Side-chain substitutions in a nanobody directed at a Bacteroidales winged helix-turn-helix domain-containing protein

Target sequence: MNIQSIGESAGIVWKVLHGDNRKWEYQELKQVTGLRDRELNSAIGWLAREGKIQFDESLNKDKQSLYIELSLYIG

Starting nanobody (VHH) sequence: QVQLAETGGGLVQPGGARTLSCAASESILRFPVMGWYRQAPGKPRELVAEIRLSHAETYGDSLKGRFTISRDNAANTVNLQMNNLAPEDTALYYCNAKRYRIGGDRNYWGQGTQVTVSS

In silico complex, binder last:
Amino acid sequence: MNIQSIGESAGIVWKVLHGDNRKWEYQELKQVTGLRDRELNSAIGWLAREGKIQFDESLNKDKQSLYIELSLYIG
Amino acid sequence: QVQLAETGGGLVQPGGARTLSCAASESILRFPVMGWYRQAPGKPRELVAEIRLSHAETYGDSLKGRFTISRDNAANTVNLQMNNLAPEDTALYYCNAKRYRIGGDRNYWGQGTQVTVSS
């Protein structure tokens, strides 16, 4: 895993979010992208650093869930 | 390799209805977009309908709500309900599934199912 592959994985996640603009649960993103956890978390971090996504933590305290969506600030 | 299998084609009379079904060899939850396309002889392949994981639907311009796409996650199928069929609907109907992967986007196509509307 290197900088190029992290950027490519970020591109894949971006296409999913942009093509279906809603909150995406982490496991749903993992299933649709086919990325392993290391690759998916790296991609999410890349997009977060670019300011392209925002997060919402689950309200269900029995089950931790991470939701990801496009940032409201989109030009 | 992803396999898509269309069923439900055949001969139908004008004004009739038909449901096409597309079964995938993998969970359809792995495809951000699935849909139906058609190609009549001598014409380019055209969009009939697409459906997203959110259940959002998109239709081709010429279809005026006569066609309805749906997804059945439990049955692992994407279905096309076609109503009020006319001879101009005669075509080979293809299931399509889209996937985003490192190295490039993927489009998977079934072999198609023929729908023939008699005149």

The site on this winged helix-turn-helix protein comprises helical residues, including I12, K15, V16, Q31 and V32, and loop residues, including D20 and W24. The binder approaches it with all three complementarity-determining regions (CDRs). Numbering is sequential along each chain and follows no antibody scheme. All structures and effects come from computational prediction, and none has been confirmed by experiment. Each variant is built from and compared with the reference, the best design so far, which is initially the starting nanobody.

1. The first variant combines S54I in CDR2 with Y100H and I102M in CDR3. S54 hydrogen-bonds to target D20, Y100 lies against target K15 and V16, and I102 against target E8 and I12. Introducing these substitutions greatly decreases the predicted affinity. No reliable pose emerges, so their effects cannot be separated, although isoleucine lacks the hydroxyl that serine offers the aspartate.

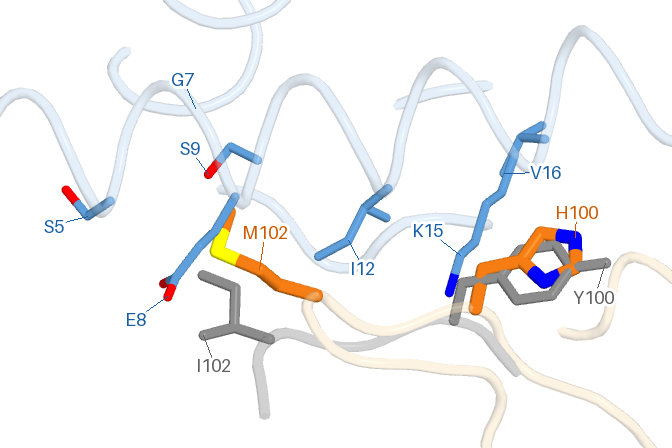
Y100H and I102M laid onto the reference pose near target E8, I12, K15 and V16, with old side chains gray, new ones orange and target residues blue. These views use one predicted model apiece and draw its polar contacts as dashes; some don't hold up in repeat predictions, and the text doesn't count them.

2. R52N shortens a CDR2 residue that hydrogen-bonds to the backbone of target G19 and rests on target D20. Seemingly, this variant's computed affinity is far lower than that of the reference. It cannot be placed with confidence, and the cause remains unclear.

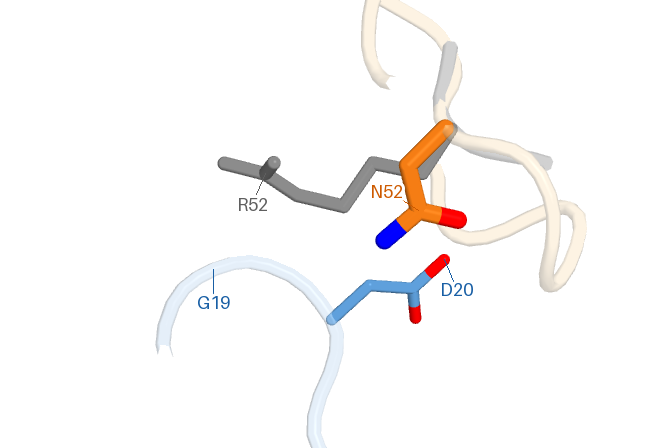
R52N laid onto the reference pose beside target G19 and D20.

3. L53N puts an amide in CDR2 where leucine packs against target W24 and V32. It leaves the predicted hold on the target about as it was. N53 stays against W24 and gains a hydrogen bond to target R22, which may offset the lost V32 contact. The reference is kept.

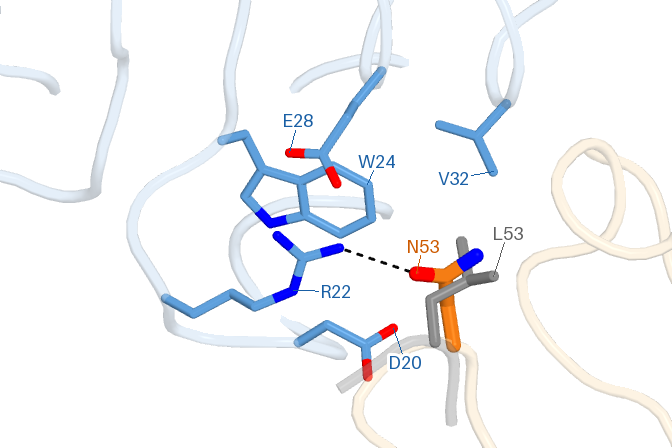
L53N among target R22, W24 and V32.

4. R30L replaces a CDR1 arginine that only grazes target Q31 and V32. This variant is predicted to be a stronger binder than the reference. L30 packs against Q31, while binder L29 loses its packing on Q31 and binder L53 its packing on V32. A compact nonpolar side chain probably suits the glutamine's methylene groups better than a long, charged one. The variant becomes the reference.

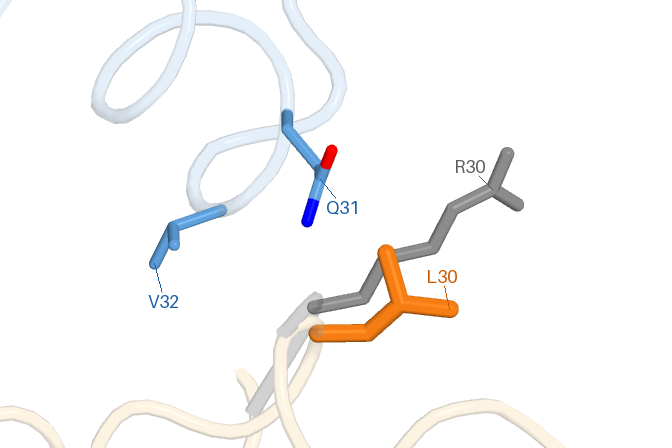
R30L beside target Q31 and V32.

5. L29F and L30Y in CDR1 are combined with S54P in CDR2. L29 now merely brushes target Q31 and V32, L30 rests on Q31, and S54 bonds to target D20 through both backbone and side chain. With these substitutions, the binder is expected to grip the target far worse. No dependable pose is found. Proline has neither a backbone NH nor a hydroxyl to offer D20, but the aromatic rings may also contribute.

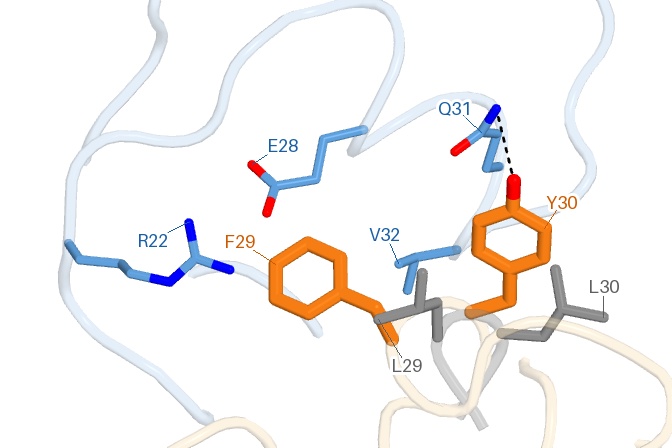
L29F and L30Y near target E28, Q31 and V32.

6. R101L removes a CDR3 arginine that hydrogen-bonds to the backbone of target V32 and T33. As far as predicted binding goes, the substitution is beneficial. L101 makes only glancing contact with target I12 and T33, but binder R99 now bonds to the backbone of target Q31 and V32, and binder I102 reaches target L35. The gain therefore seems indirect, with R99 taking over the backbone contacts as the loop resettles. This variant, carrying R30L and R101L, becomes the reference.

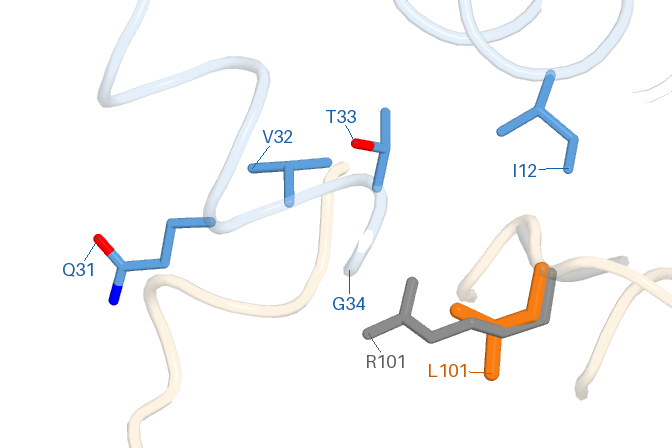
R101L near target I12, V32 and T33.

7. S27I in CDR1 accompanies Y100N and G103Y in CDR3. S27 skims target Q31, Y100 covers target K15 and V16, and the G103 backbone hydrogen-bonds to target E8. Introducing the three sharply decreases the modelled affinity. The pose is uncertain; losing the ring at 100 and adding bulk at 103 are both plausible causes.

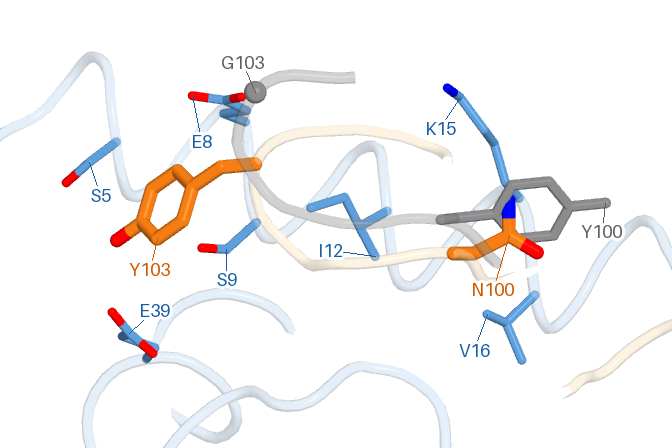
Y100N and G103Y laid onto the reference pose near target E8, I12, K15 and V16.

8. S54R replaces the serine bonded to target D20 with a long, basic residue. The variant's predicted affinity appears much lower than that of the reference. R54 loses the D20 bonds and lies against target R22, bringing two positive charges together. The lost bonds probably account for much of the decline, with repulsion adding to it.

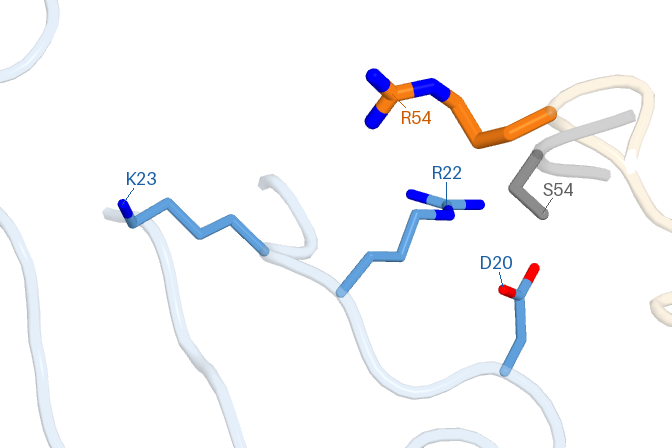
R54, introduced by S54R, near target D20, R22 and K23.

9. R52N is now made in the reference carrying L30 and L101, where the arginine still contacts target G19 and D20. It leaves the computed hold essentially as it was. N52 preserves both contacts, while binder S54 gains a hydrogen bond to target R22 and binder Y100 loses its packing on target V16. The contacts do not explain the contrast with variant 2, and R52 is retained.

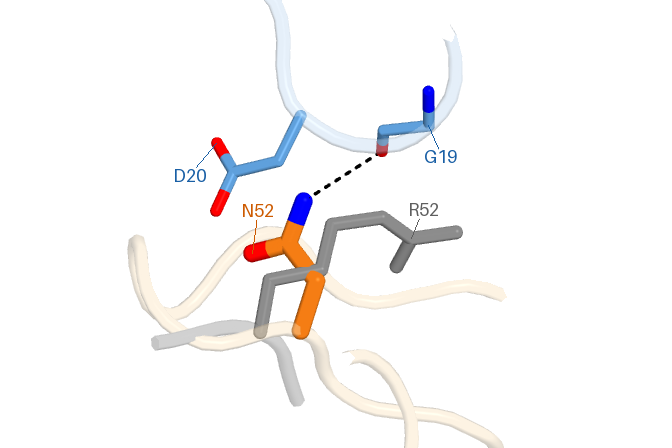
R52N beside target G19 and D20.

10. L29M, S54K and G104V alter one residue in each CDR. L29 lightly touches target Q31 and V32, S54 bonds to target D20, and G104 has no consistent contact. The variant is predicted to be a much weaker binder than the reference. No credible pose results. Lysine may share the difficulties of arginine at 54, but its effect is not isolated.

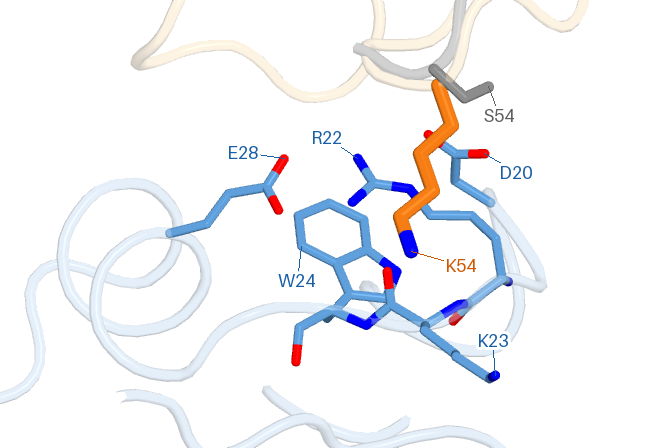
S54K laid onto the reference pose near target D20, R22 and W24.

11. L30R and L101R restore the original arginines, and V33I is added in CDR1. L30 packs on target Q31, L101 grazes target I12 and T33, and binder V33 has no steady contact. With this combination, the modelled binder grips the target far worse. Both arginines make only marginal contact and I33 makes no steady one. Binder L29 and L53 recover their earlier packing, but the R99 hydrogen bonds and the contact of I102 with target L35 disappear. Undoing the two earlier gains is the likeliest explanation.

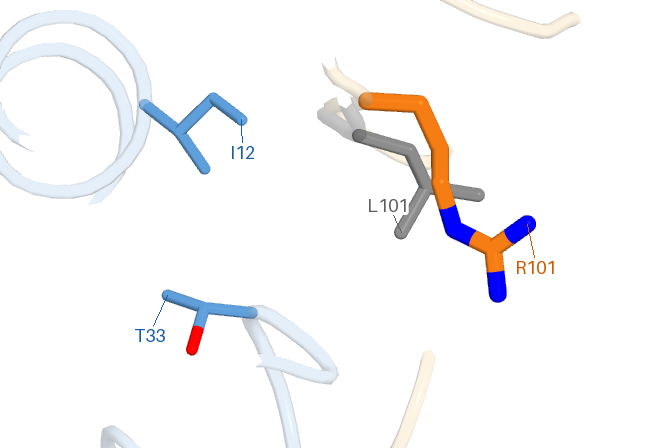
L101R near target I12 and T33.

12. Y100D, L101M and D105Y all fall in CDR3. Y100 rests on target K15 and V16, L101 brushes target I12 and T33, and D105 forms a salt bridge with K15. For predicted binding, the combination is strongly detrimental. There is no trustworthy pose to inspect. Removing both the ring and the carboxylate that engage K15 could be responsible, though no single substitution can be blamed.

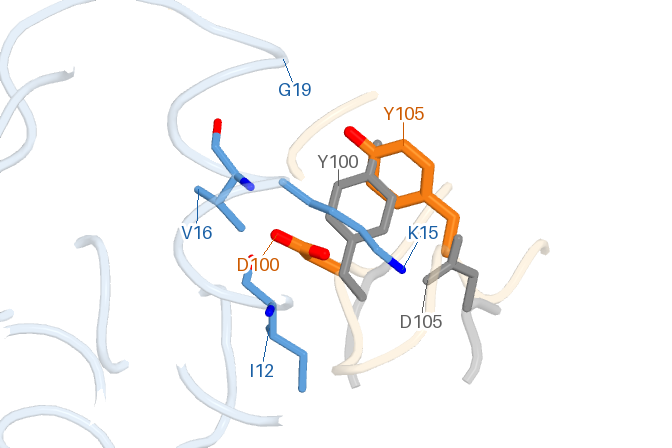
Y100D and D105Y laid onto the reference pose near target K15 and V16.

13. L29S shrinks a CDR1 residue that scarcely meets target Q31 and V32. Introducing it leaves the expected affinity about unchanged. S29 makes the same faint contacts, suggesting that this side chain contributes little once L30 is present. The reference is kept.

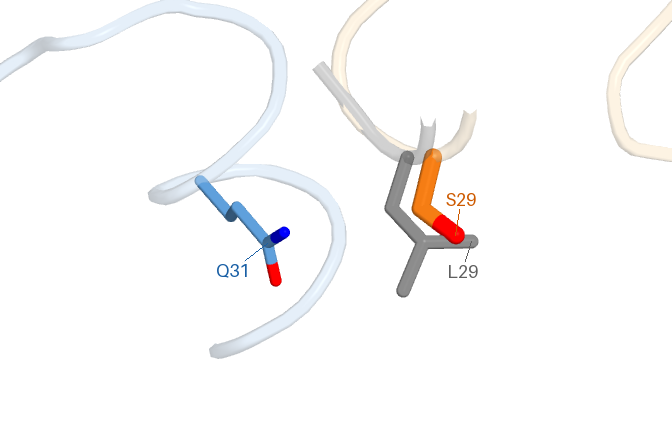
L29S beside target Q31.

14. G103E adds an acidic side chain to the CDR3 glycine whose backbone bonds to target E8. The variant's computed affinity is seemingly far lower than that of the reference. E103 has no stable contact, and the packing of binder Y100 on target V16 and of binder I102 on target L35 is lost. A side chain here probably disturbs the loop, and a negative charge near E8 may aggravate this.

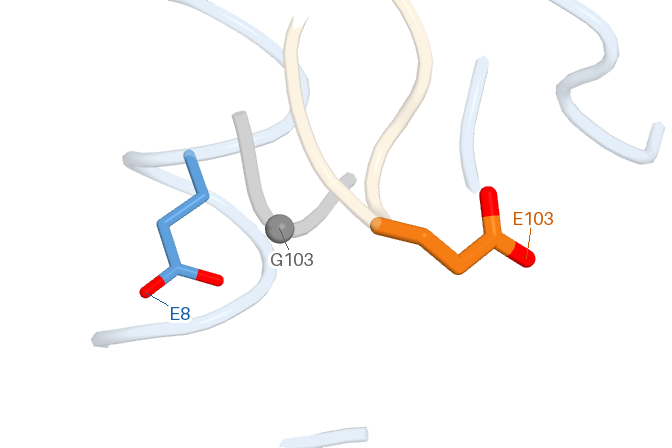
G103E near target E8.

15. S54A removes only the hydroxyl from the serine bonded to target D20. It leaves the predicted hold far looser. The variant has no well-defined pose. Since alanine adds neither bulk nor charge, the result points to the hydroxyl's bond with D20 as an anchor of the interface.

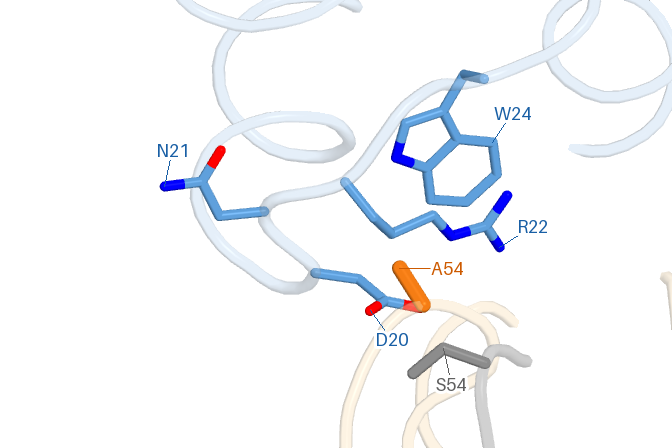
S54A laid onto the reference pose near target D20, N21 and R22.

16. G103N places a neutral amide at the glycine bonded to target E8. This variant is modelled as a weaker binder than the reference, though less severely so than G103E. N103 makes no lasting contact, and binder I102 again leaves target L35. Charge alone therefore cannot explain the losses here; the loop likely depends on glycine's small size or conformational freedom.

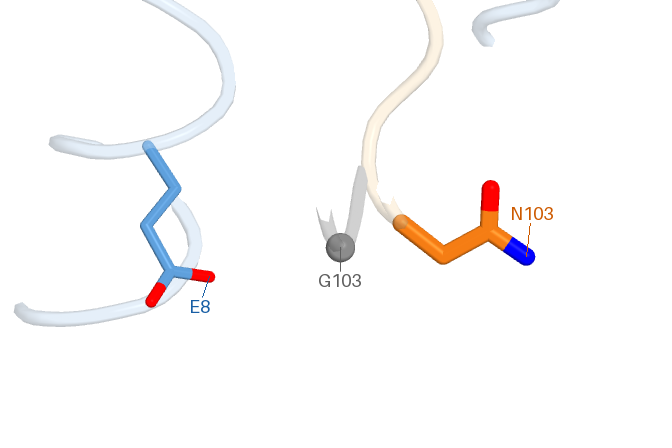
G103N beside target E8.

17. P32L and V33I in CDR1 are combined with I102P in CDR3. P32 packs on target V32, binder V33 lacks a steady contact, and I102 lies against target E8, I12 and L35. With these substitutions, the binder is predicted to grip the target better. L32 packs against target V16, G19 and W24, I33 just reaches G19, and P102 keeps the I12 and L35 contacts. Binder L53 gains a backbone hydrogen bond to target D20 and regains target V32, while binder G103 loses its bond to E8. Fuller coverage of a nonpolar patch by L32 and stiffening of CDR3 by proline may both help, but neither is tested alone. The variant becomes the reference.

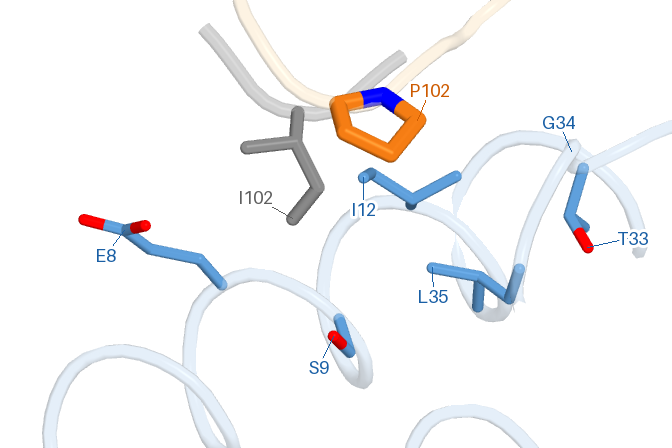
I102P near target E8, I12 and L35.

18. R52N is made in this new reference, where R52 again bonds to the backbone of target G19 and rests on target D20. As far as predicted binding goes, it is neutral. N52 keeps both contacts and adds a hydrogen bond to D20, suggesting that an amide can do the arginine's work in this background. The reference is kept.

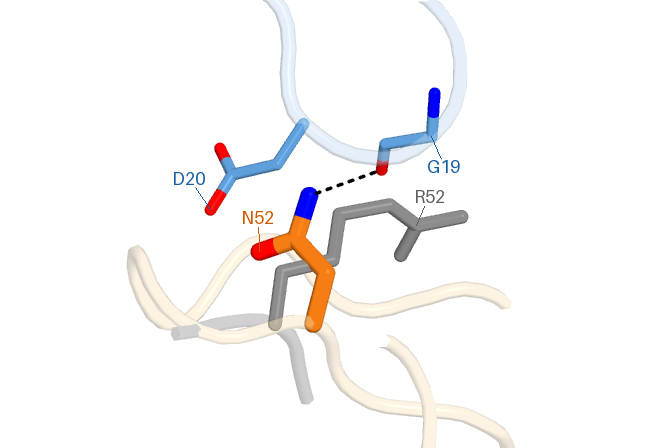
R52N next to target G19 and D20.

The best design overall is variant 17, which carries R30L, P32L, V33I, R101L and I102P. Its interface is modelled with confidence, and its predicted binding is far better than that of the starting nanobody.

Final sequence: QVQLAETGGGLVQPGGARTLSCAASESILLFLIMGWYRQAPGKPRELVAEIRLSHAETYGDSLKGRFTISRDNAANTVNLQMNNLAPEDTALYYCNAKRYLPGGDRNYWGQGTQVTVSS

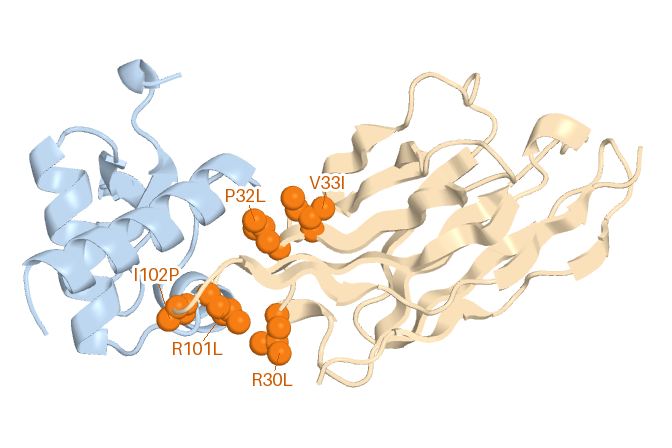
The whole final complex, with the target pale blue, the binder pale orange and the side chains that differ from the start as orange spheres.

Against this target, the predictions favor a few polar anchors surrounded by compact nonpolar side chains. The clearest requirement is serine at binder position 54, bonded to target D20; every variant replacing it fares much worse, even that with alanine. Position 52 suits a hydrogen-bond donor for the backbone of target G19, with arginine dependable and asparagine tolerated in the improved backgrounds. In CDR3, R99 bonds to the backbone of target Q31 and V32, while Y100 and D105 engage target K15. The latter two seem worth preserving, although they are changed only in combinations.

Nonpolar contact is favored from binder L30 against target Q31, L32 against target V16, G19 and W24, and P102 against target I12 and L35, with the evidence for L32 and P102 shared with V33I. Leucine is preferred at 101, apparently through its effect on neighboring residues, whereas positions 29 and 53 tolerate the small polar residues tried. The predictions argue against arginine at 30 or 101, a positive charge at 54 beside target R22, and replacing the glycine at 103, particularly with an acidic residue.